Mutational analysis of a minibinder against a bacterial DUF3052 domain-containing protein

Target, the DUF3052 domain-containing protein: MMTMTNQGYSGTPLVKKLGIKSGFRMYGYQLPQDYFHWFDSLPEDLHLLPEEPFEDILAESLDFVHAFVTEKKTLEEILPLVKTKIKKNGMVWVSWPKKASKVVTDLDSHLVRTYGLECGLVDVKVAAVNEVWSAIKLMYRVKDR

Starting minibinder: FEERLIRLLRQLNRRGEIDDDEFDYTVASVRRIAAMRAAGESGSQPYIDDVMALRIQFEEANFEPEVMEALYAFLSQ

The two are predicted to dock like this:
Amino acid sequence: MMTMTNQGYSGTPLVKKLGIKSGFRMYGYQLPQDYFHWFDSLPEDLHLLPEEPFEDILAESLDFVHAFVTEKKTLEEILPLVKTKIKKNGMVWVSWPKKASKVVTDLDSHLVRTYGLECGLVDVKVAAVNEVWSAIKLMYRVKDR
Amino acid sequence: FEERLIRLLRQLNRRGEIDDDEFDYTVASVRRIAAMRAAGESGSQPYIDDVMALRIQFEEANFEPEVMEALYAFLSQ
Repeated sequence: MMTMTNQGYSGTPLVKKLGIKSGFRMYGYQLPQDYFHWFDSLPEDLHLLPEEPFEDILAESLDFVHAFVTEKKTLEEILPLVKTKIKKNGMVWVSWPKKASKVVTDLDSHLVRTYGLECGLVDVKVAAVNEVWSAIKLMYRVKDR
Repeated sequence: FEERLIRLLRQLNRRGEIDDDEFDYTVASVRRIAAMRAAGESGSQPYIDDVMALRIQFEEANFEPEVMEALYAFLSQ
């Protein structure tokens, strides 16, 4: 039986859904171990920062953050911090488990959107990452850039 | 214009061009914008934020001209 677990049913490659581009400085928070296997291809010039202590990341230096959270408390701790680290045109994707995945969570799209707004960011789009994870893209409002 | 845009989004979802999460999120955004418009809140920051986000989402998706025209018609109200 062939499964399509690492491909969305929309047909759009995940790299395009997430907007990952060549040259990005990227940070992952609690990335699933197989995260990079979900992509058919990635740009070659990505600067992944998984081993740097978070506090050492320079303010306004990241193009792309992808944070995986299952608890509201964790989101409340990390989102204000990652906000300070992204460029004004950078993005934070927040992923939480889909209801259908049966992974225990106190999060849903409404809560993640609401807390993003409370932090002074705006939601730009939602995407299914795979069978388990949904994601919301958060950015600075245009007026704050 | 709200209902036409939602019908086009449902067609996109049925064709697999947007997934269920994208569909639900986008419909919710359209409905929030329409509700704020009906309440006389089209100058509010939440309205401006929702309009900008919806436009960005559609433009990044690069939908066919009919869908983009329906978006712009909806946003122009």

All structures and binding effects described here are computed, not measured.

1. Tyr25→His changes a binder residue in helix 2 that hydrogen-bonds to target Asp123 and rests against Asp123, Lys125 and Val126. Computed binding is far tighter than for the starting design. Histidine keeps the hydrogen bond and the Lys125 and Val126 contacts, while binder Glu22 gains contact with target Lys125. The smaller ring may let the helix seat better. This mutant becomes the reference, the design on which further mutations are made.

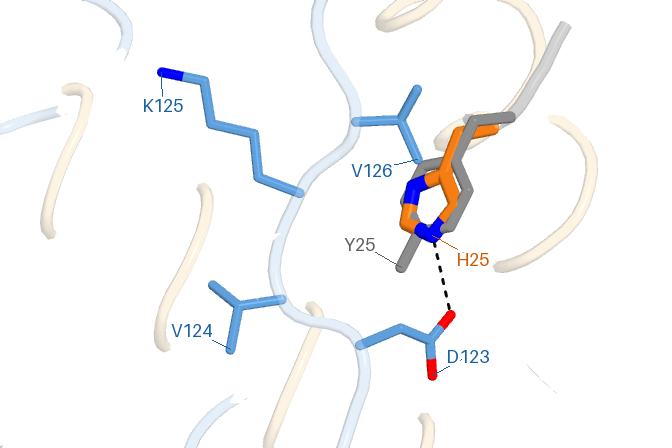
Tyr25→His, with the old side chain gray, the new one orange, and target Asp123, Val124, Lys125 and Val126 blue. Only one of the repeated predictions is pictured each time, with dashes for its possible hydrogen bonds; the discussion ignores those that don't recur across predictions.

2. Gly16→Asn and Asp21→Glu alter a loop glycine that grazes target Ser10 and Gly11, and a helix 2 aspartate that contacts target Ala127 and Ala128 and hydrogen-bonds to Ser134. With both in place, predicted binding is far weaker than for the reference. No reliable pose emerges. The loop may need glycine's flexibility, but the two effects are not separated.

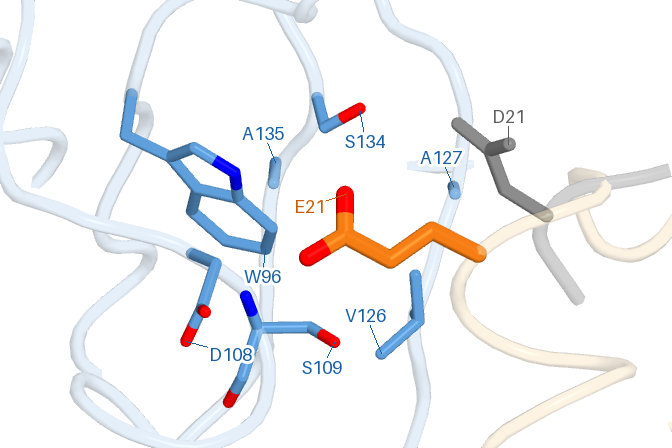
Asp21→Glu, overlaid on the reference pose, near target Val126, Ala127 and Ser134.

3. Ala53→Trp replaces a helix 3 residue in light contact with target Val122, Asp123 and Val124. Modelled binding falls sharply relative to the reference. The binder can no longer be placed with confidence, probably because the indole ring does not fit between this helix and the target strand.

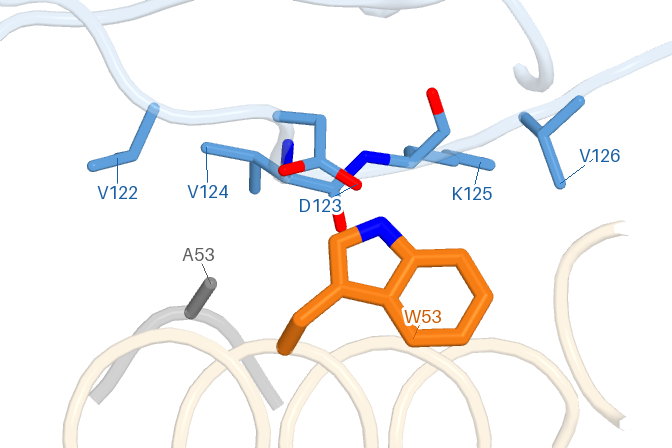
Ala53→Trp beside target residues Val122 through Val126.

4. His25→Tyr and Arg37→Ala change the histidine bonded to target Asp123 and a helix 2 arginine with no persistent target contact. Predicted association is strongly disfavored relative to the reference. Tyrosine keeps the hydrogen bond, but the pose shifts and binder Asp19 loses target Lys17 and its bond to Ala128. Given mutant 1, the larger ring is the likely cause.

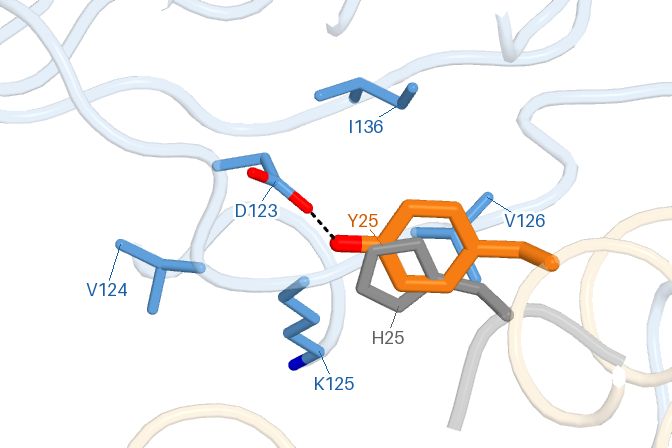
His25→Tyr with target Asp123, Lys125, Val126 and Ile136.

5. Asp21→Val, Arg32→Trp and Asp49→Val remove three binder charges. Asp21 hydrogen-bonds to target Ser134, Arg32 lies against the like-charged target Arg113, and Asp49 forms a salt bridge with target Arg141. This mutant should bind far less avidly than the reference. It has no dependable pose, plausibly because valine can replace neither polar interaction, although no single mutation can be blamed.

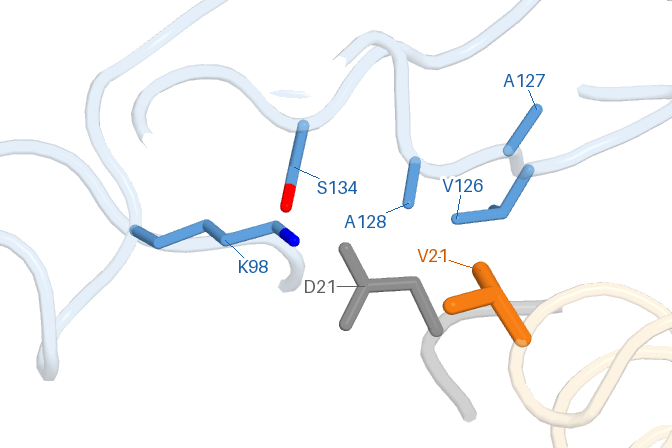
Asp21→Val with target Lys98, Ala127, Ala128 and Ser134.

6. Gln45→Glu and Ala61→Ser both lie in helix 3, where Gln45 hydrogen-bonds to target Lys143 and Ala61 has no regular partner on the target. The computation gives much weaker binding than for the reference. Glu45 forms salt bridges with target Arg141 and Lys143, while binder Asp21 loses its packing against target Ala127 and Ala128. These contacts do not readily explain so large a loss.

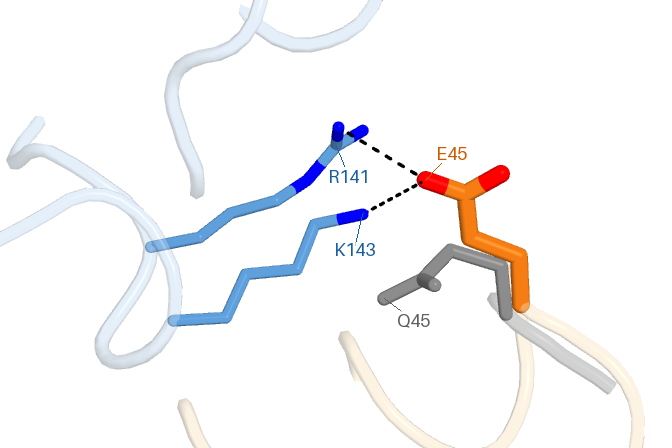
Gln45→Glu with target Arg141 and Lys143.

7. Arg15→Glu, Arg32→Glu and Gln57→Tyr affect, respectively, a helix 1 residue without lasting target contact, the neighbor of target Arg113, and a helix 3 residue against target Val124. With all three in place, predicted binding is weaker than for the reference. Glu32 only brushes Arg113 despite its complementary charge, and Tyr57 adds contact with target Lys125. Binder Asp21 loses its hydrogen bond to target Ser134, which may contribute.

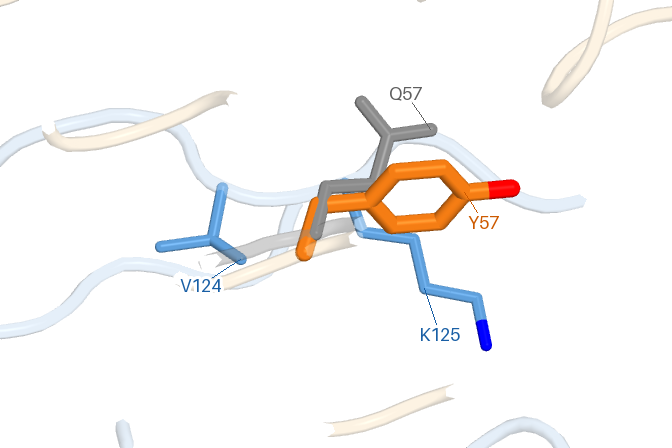
Gln57→Tyr with target Val124 and Lys125.

8. Glu17→Ala and His25→Glu replace a loop residue that skims target Ser10 and Thr12, and the histidine bonded to target Asp123. In the model, binding drops far below that of the reference. No pose is trustworthy. Repulsion between Glu25 and Asp123 is a reasonable inference, though the loop mutation may also matter.

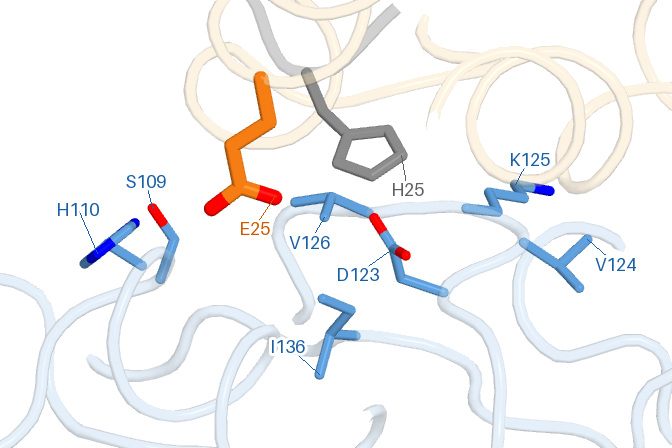
His25→Glu, overlaid on the reference pose, near target Asp123, Lys125 and Val126.

9. Gly16→Thr puts a branched side chain on the loop beside target Ser10 and Gly11. Computed association is heavily disfavored relative to the reference. As with the mutant carrying Asn16, the complex is poorly defined, suggesting that this position has little room or needs a backbone shape that favors glycine.

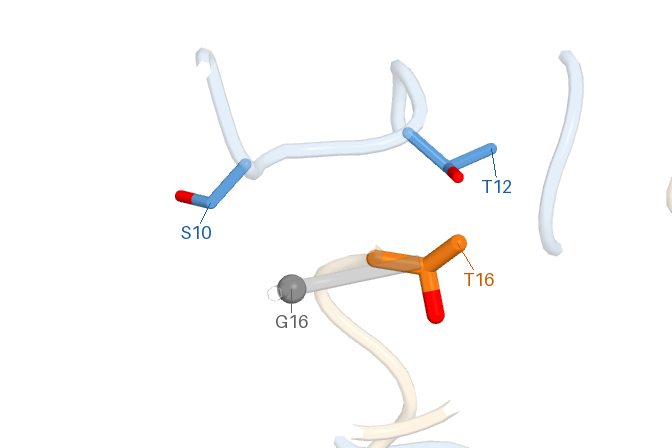
Gly16→Thr, overlaid on the reference pose, near target Ser10 and Thr12.

10. Asp19→Ile and His25→Leu make two polar positions hydrophobic. Loop residue Asp19 pairs with target Lys17 and bonds to the Ala128 backbone, while His25 bonds to target Asp123. The mutant is expected to bind far less avidly than the reference. It adopts no reliable pose, perhaps because neither new side chain can hydrogen-bond.

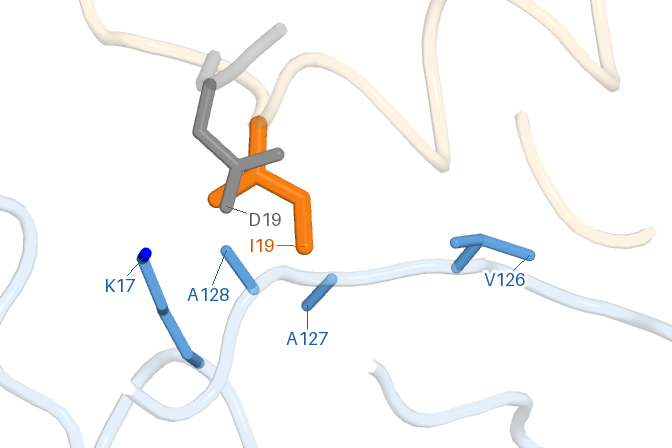
Asp19→Ile, overlaid on the reference pose, near target Lys17 and Ala128.

11. Asp21→Glu lengthens the acid facing target Ala127, Ala128 and Ser134, and Arg55→Glu reverses a helix 3 charge with no stable target contact. Computed binding is tighter than for the reference. Glu21 retains those contacts, while binder Met52 gains target Val122 and Arg141, and binder Ala53 gains target Val124. Helix 3 may sit more closely, though neither mutation can be credited alone. Both are carried forward, and the tolerance of Glu21 points to Asn16 as the problem in mutant 2.

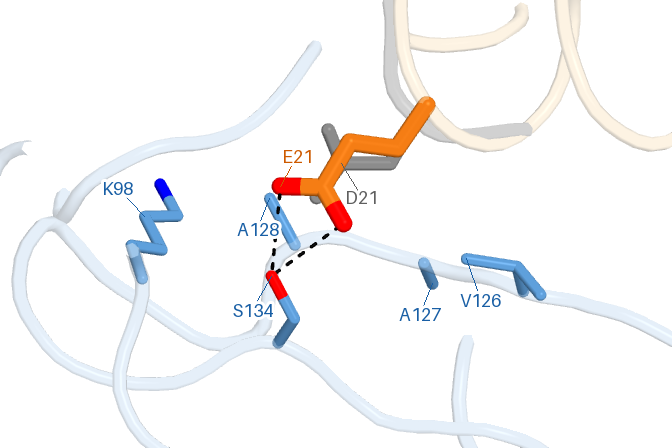
Asp21→Glu with target Lys98, Ala127, Ala128 and Ser134.

12. Met52→Leu changes the helix 3 residue lying against target Val122, Arg141 and Val142. With leucine in place, predicted binding is far weaker than for the reference. Leu52 keeps only Val142, and binder Ala53 loses target Val124. In this background, the shorter, branched side chain apparently supports helix 3 packing less well.

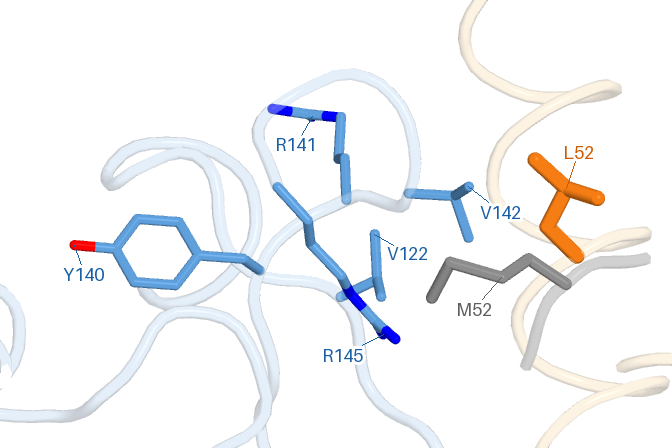
Met52→Leu with target Val122, Arg141 and Val142.

13. Ser29→Lys, Met52→Leu and Gln57→Tyr are combined. Ser29 in helix 2 has no consistent target contact, Met52 touches target Val122, Arg141 and Val142, and Gln57 now only grazes target Val124 and Lys125. Modelled binding rises above that of the reference. Lys29 forms a salt bridge with target Asp123 and hydrogen-bonds to its backbone, Leu52 meets Arg141, and Tyr57 lies against Lys125. Binder Glu22 also gains a backbone hydrogen bond to target Val126. Lys29 is a plausible source of the gain, since the other mutations appeared in poorer mutants, but it is not tested alone. All three enter the reference.

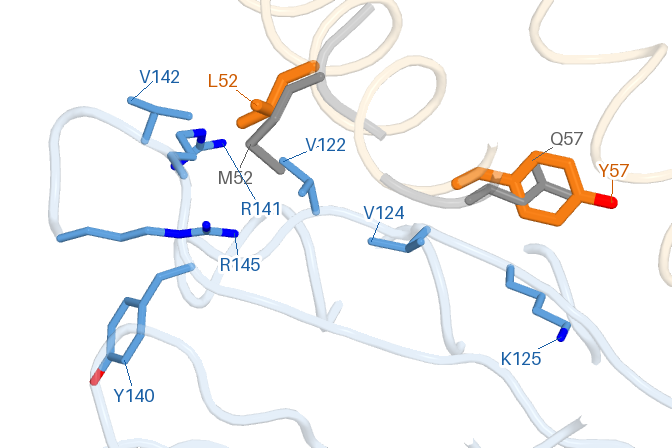
Met52→Leu and Gln57→Tyr with target Val122, Val124, Lys125, Arg141 and Val142.

14. His25→Met and Glu60→Leu replace the histidine bonded to target Asp123 and a helix 3 acid paired with target Lys137. Predicted association is strongly disfavored relative to the reference. Met25 preserves the packing but not the hydrogen bond, Leu60 scarcely reaches Lys137, and binder Glu22 loses its backbone bond to target Val126. Packing alone seems unable to replace these polar interactions.

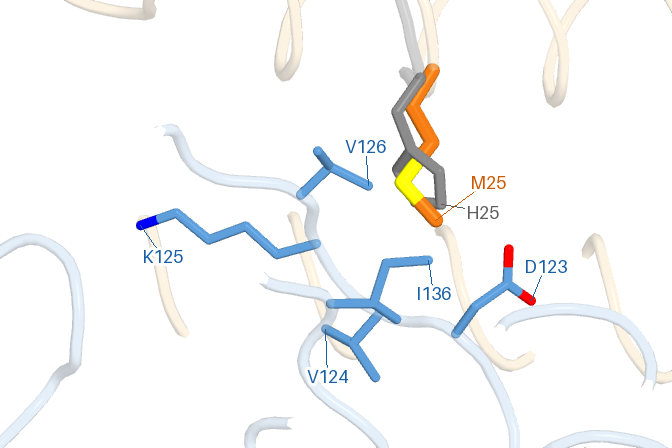
His25→Met with target Asp123, Lys125, Val126 and Ile136.

15. Glu22→Ile and Asp49→Ile remove two acids. Glu22 touches target Lys125 and shares a backbone bond with Val126, while Asp49 rests on target Val122 and pairs with Arg141. This binder should bind far less avidly than the reference. Its placement is uncertain, possibly because it loses charge complementarity with these basic target residues.

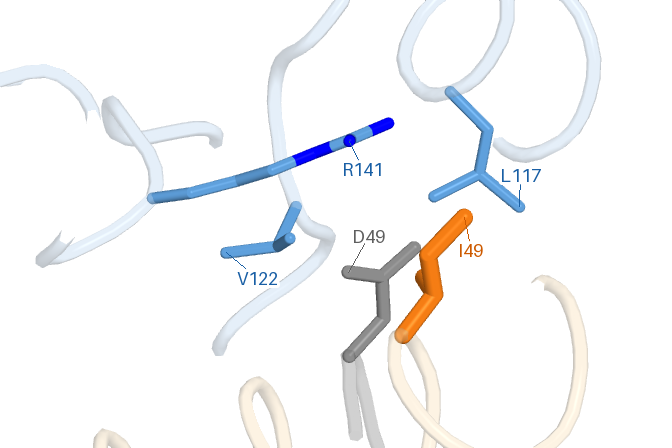
Asp49→Ile with target Leu117, Val122 and Arg141.

16. Asp19→Ala and Leu52→Gln alter the loop acid that contacts target Tyr9, Ser10, Lys17 and Ala128, and the leucine against target Arg141. Computed binding is essentially unaltered, and the reference stands. Ala19 makes no lasting contact, whereas Gln52 hydrogen-bonds to the backbone of target Val142. Either Asp19 matters less here than its contacts suggest, or the new interactions offset its loss.

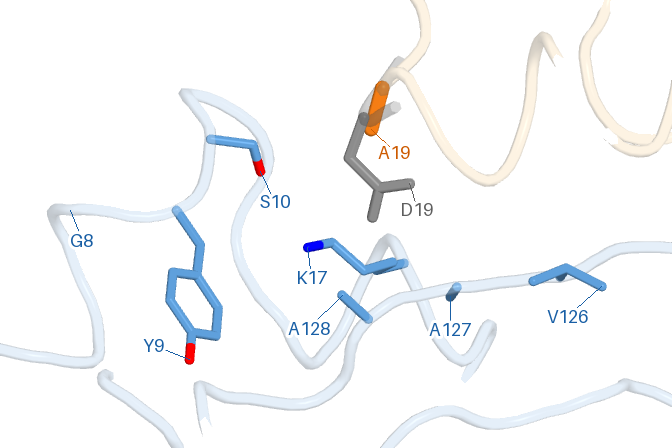
Asp19→Ala with target Tyr9, Ser10, Lys17 and Ala128.

17. Leu52→Asp and Pro65→Ala change the leucine against target Arg141 and a helix 4 proline with no regular target partner. With both in place, predicted binding is about the same as for the reference, and neither is kept. Asp52 bonds to the backbone of target Val142, while binder Gly16 loses a backbone bond to target Gly11. These changes may balance.

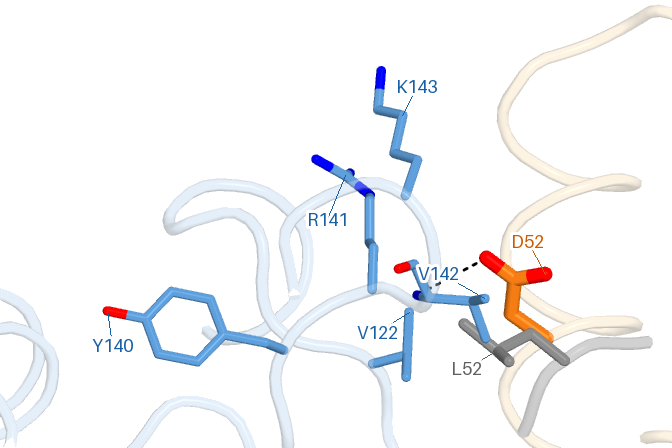
Leu52→Asp with target Arg141, Val142 and Lys143.

18. Leu52→Thr and Tyr57→Gln replace the residues resting on target Arg141 and Lys125, respectively. Modelled binding moves neither up nor down appreciably, and the reference is retained. Thr52 only skims target Val142, and Gln57 contacts target Val124 and Lys125. The aromatic ring appears dispensable, which indirectly supports a role for Lys29 in mutant 13.

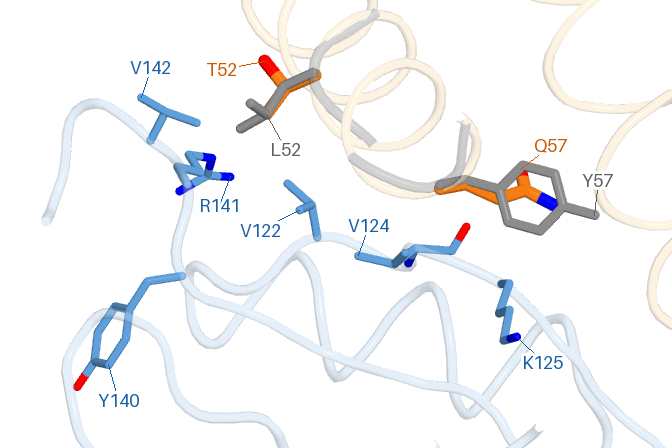
Leu52→Thr and Tyr57→Gln with target Val124, Lys125, Arg141 and Val142.

19. Leu52→Asp alone replaces the leucine against target Arg141. Predicted association is on par with the reference, and the mutation is not kept. Asp52 again bonds to the backbone of target Val142, and binder Asp49 gains contact with target Leu117. A polar contact can apparently substitute for leucine's packing in this background.

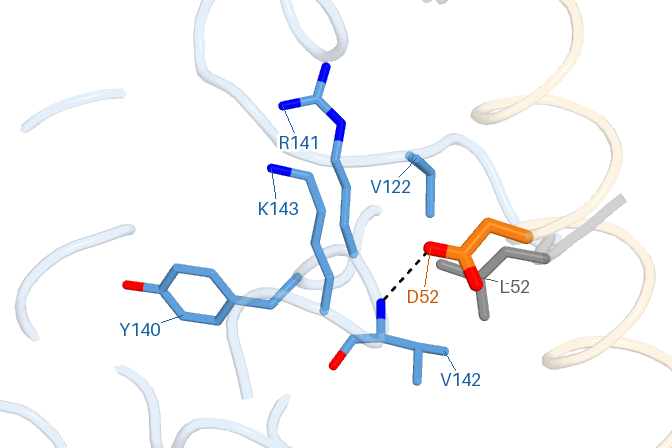
Leu52→Asp with target Val122, Tyr140, Arg141 and Val142.

The best design overall is mutant 13, which is predicted to bind far more tightly than the starting design and has a confidently modelled interface. It carries Asp21→Glu, Tyr25→His, Ser29→Lys, Met52→Leu, Arg55→Glu and Gln57→Tyr.

Final sequence: FEERLIRLLRQLNRRGEIDDEEFDHTVAKVRRIAAMRAAGESGSQPYIDDVLALEIYFEEANFEPEVMEALYAFLSQ

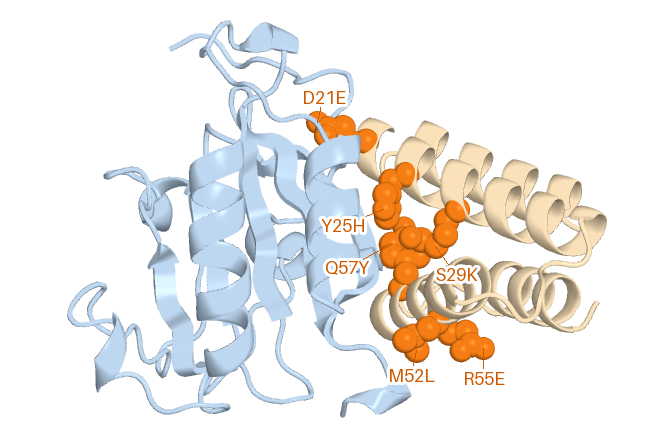
The final complex, with the target pale blue, the binder pale orange, and side chains that differ from the start as orange spheres.

The predictions favor a binder that lays helices 2 and 3 along the target strand from Val122 to Ala128 and matches the surrounding charges. Target Asp123 is best met by histidine at binder position 25, the only improvement traced to a single mutation, and probably by lysine at 29. Binder acids at 21, 49, 50 and 60 pair with target Lys98, Arg141, Arg113 and Lys137, respectively, and binder Glu22 lies against target Lys125. Evidence for these acids comes only from modelled contacts and combined mutations.

The predictions also favor glycine at binder position 16 and a small residue at 53, with binder Ile56 covering target Val124. Position 57 accepts tyrosine or glutamine, and position 19 accepts alanine alongside Gln52. Position 52 depends on context: leucine is much poorer than methionine before Lys29 and Tyr57 arrive, while afterward leucine, glutamine, aspartate and threonine perform similarly. The models disfavor bulk at 16 or 53, tyrosine at 25, and combinations that put an acid at 25 or exchange the polar anchors for larger hydrophobic residues or valine. Added salt bridges, as at position 45, do not by themselves ensure tighter predicted binding.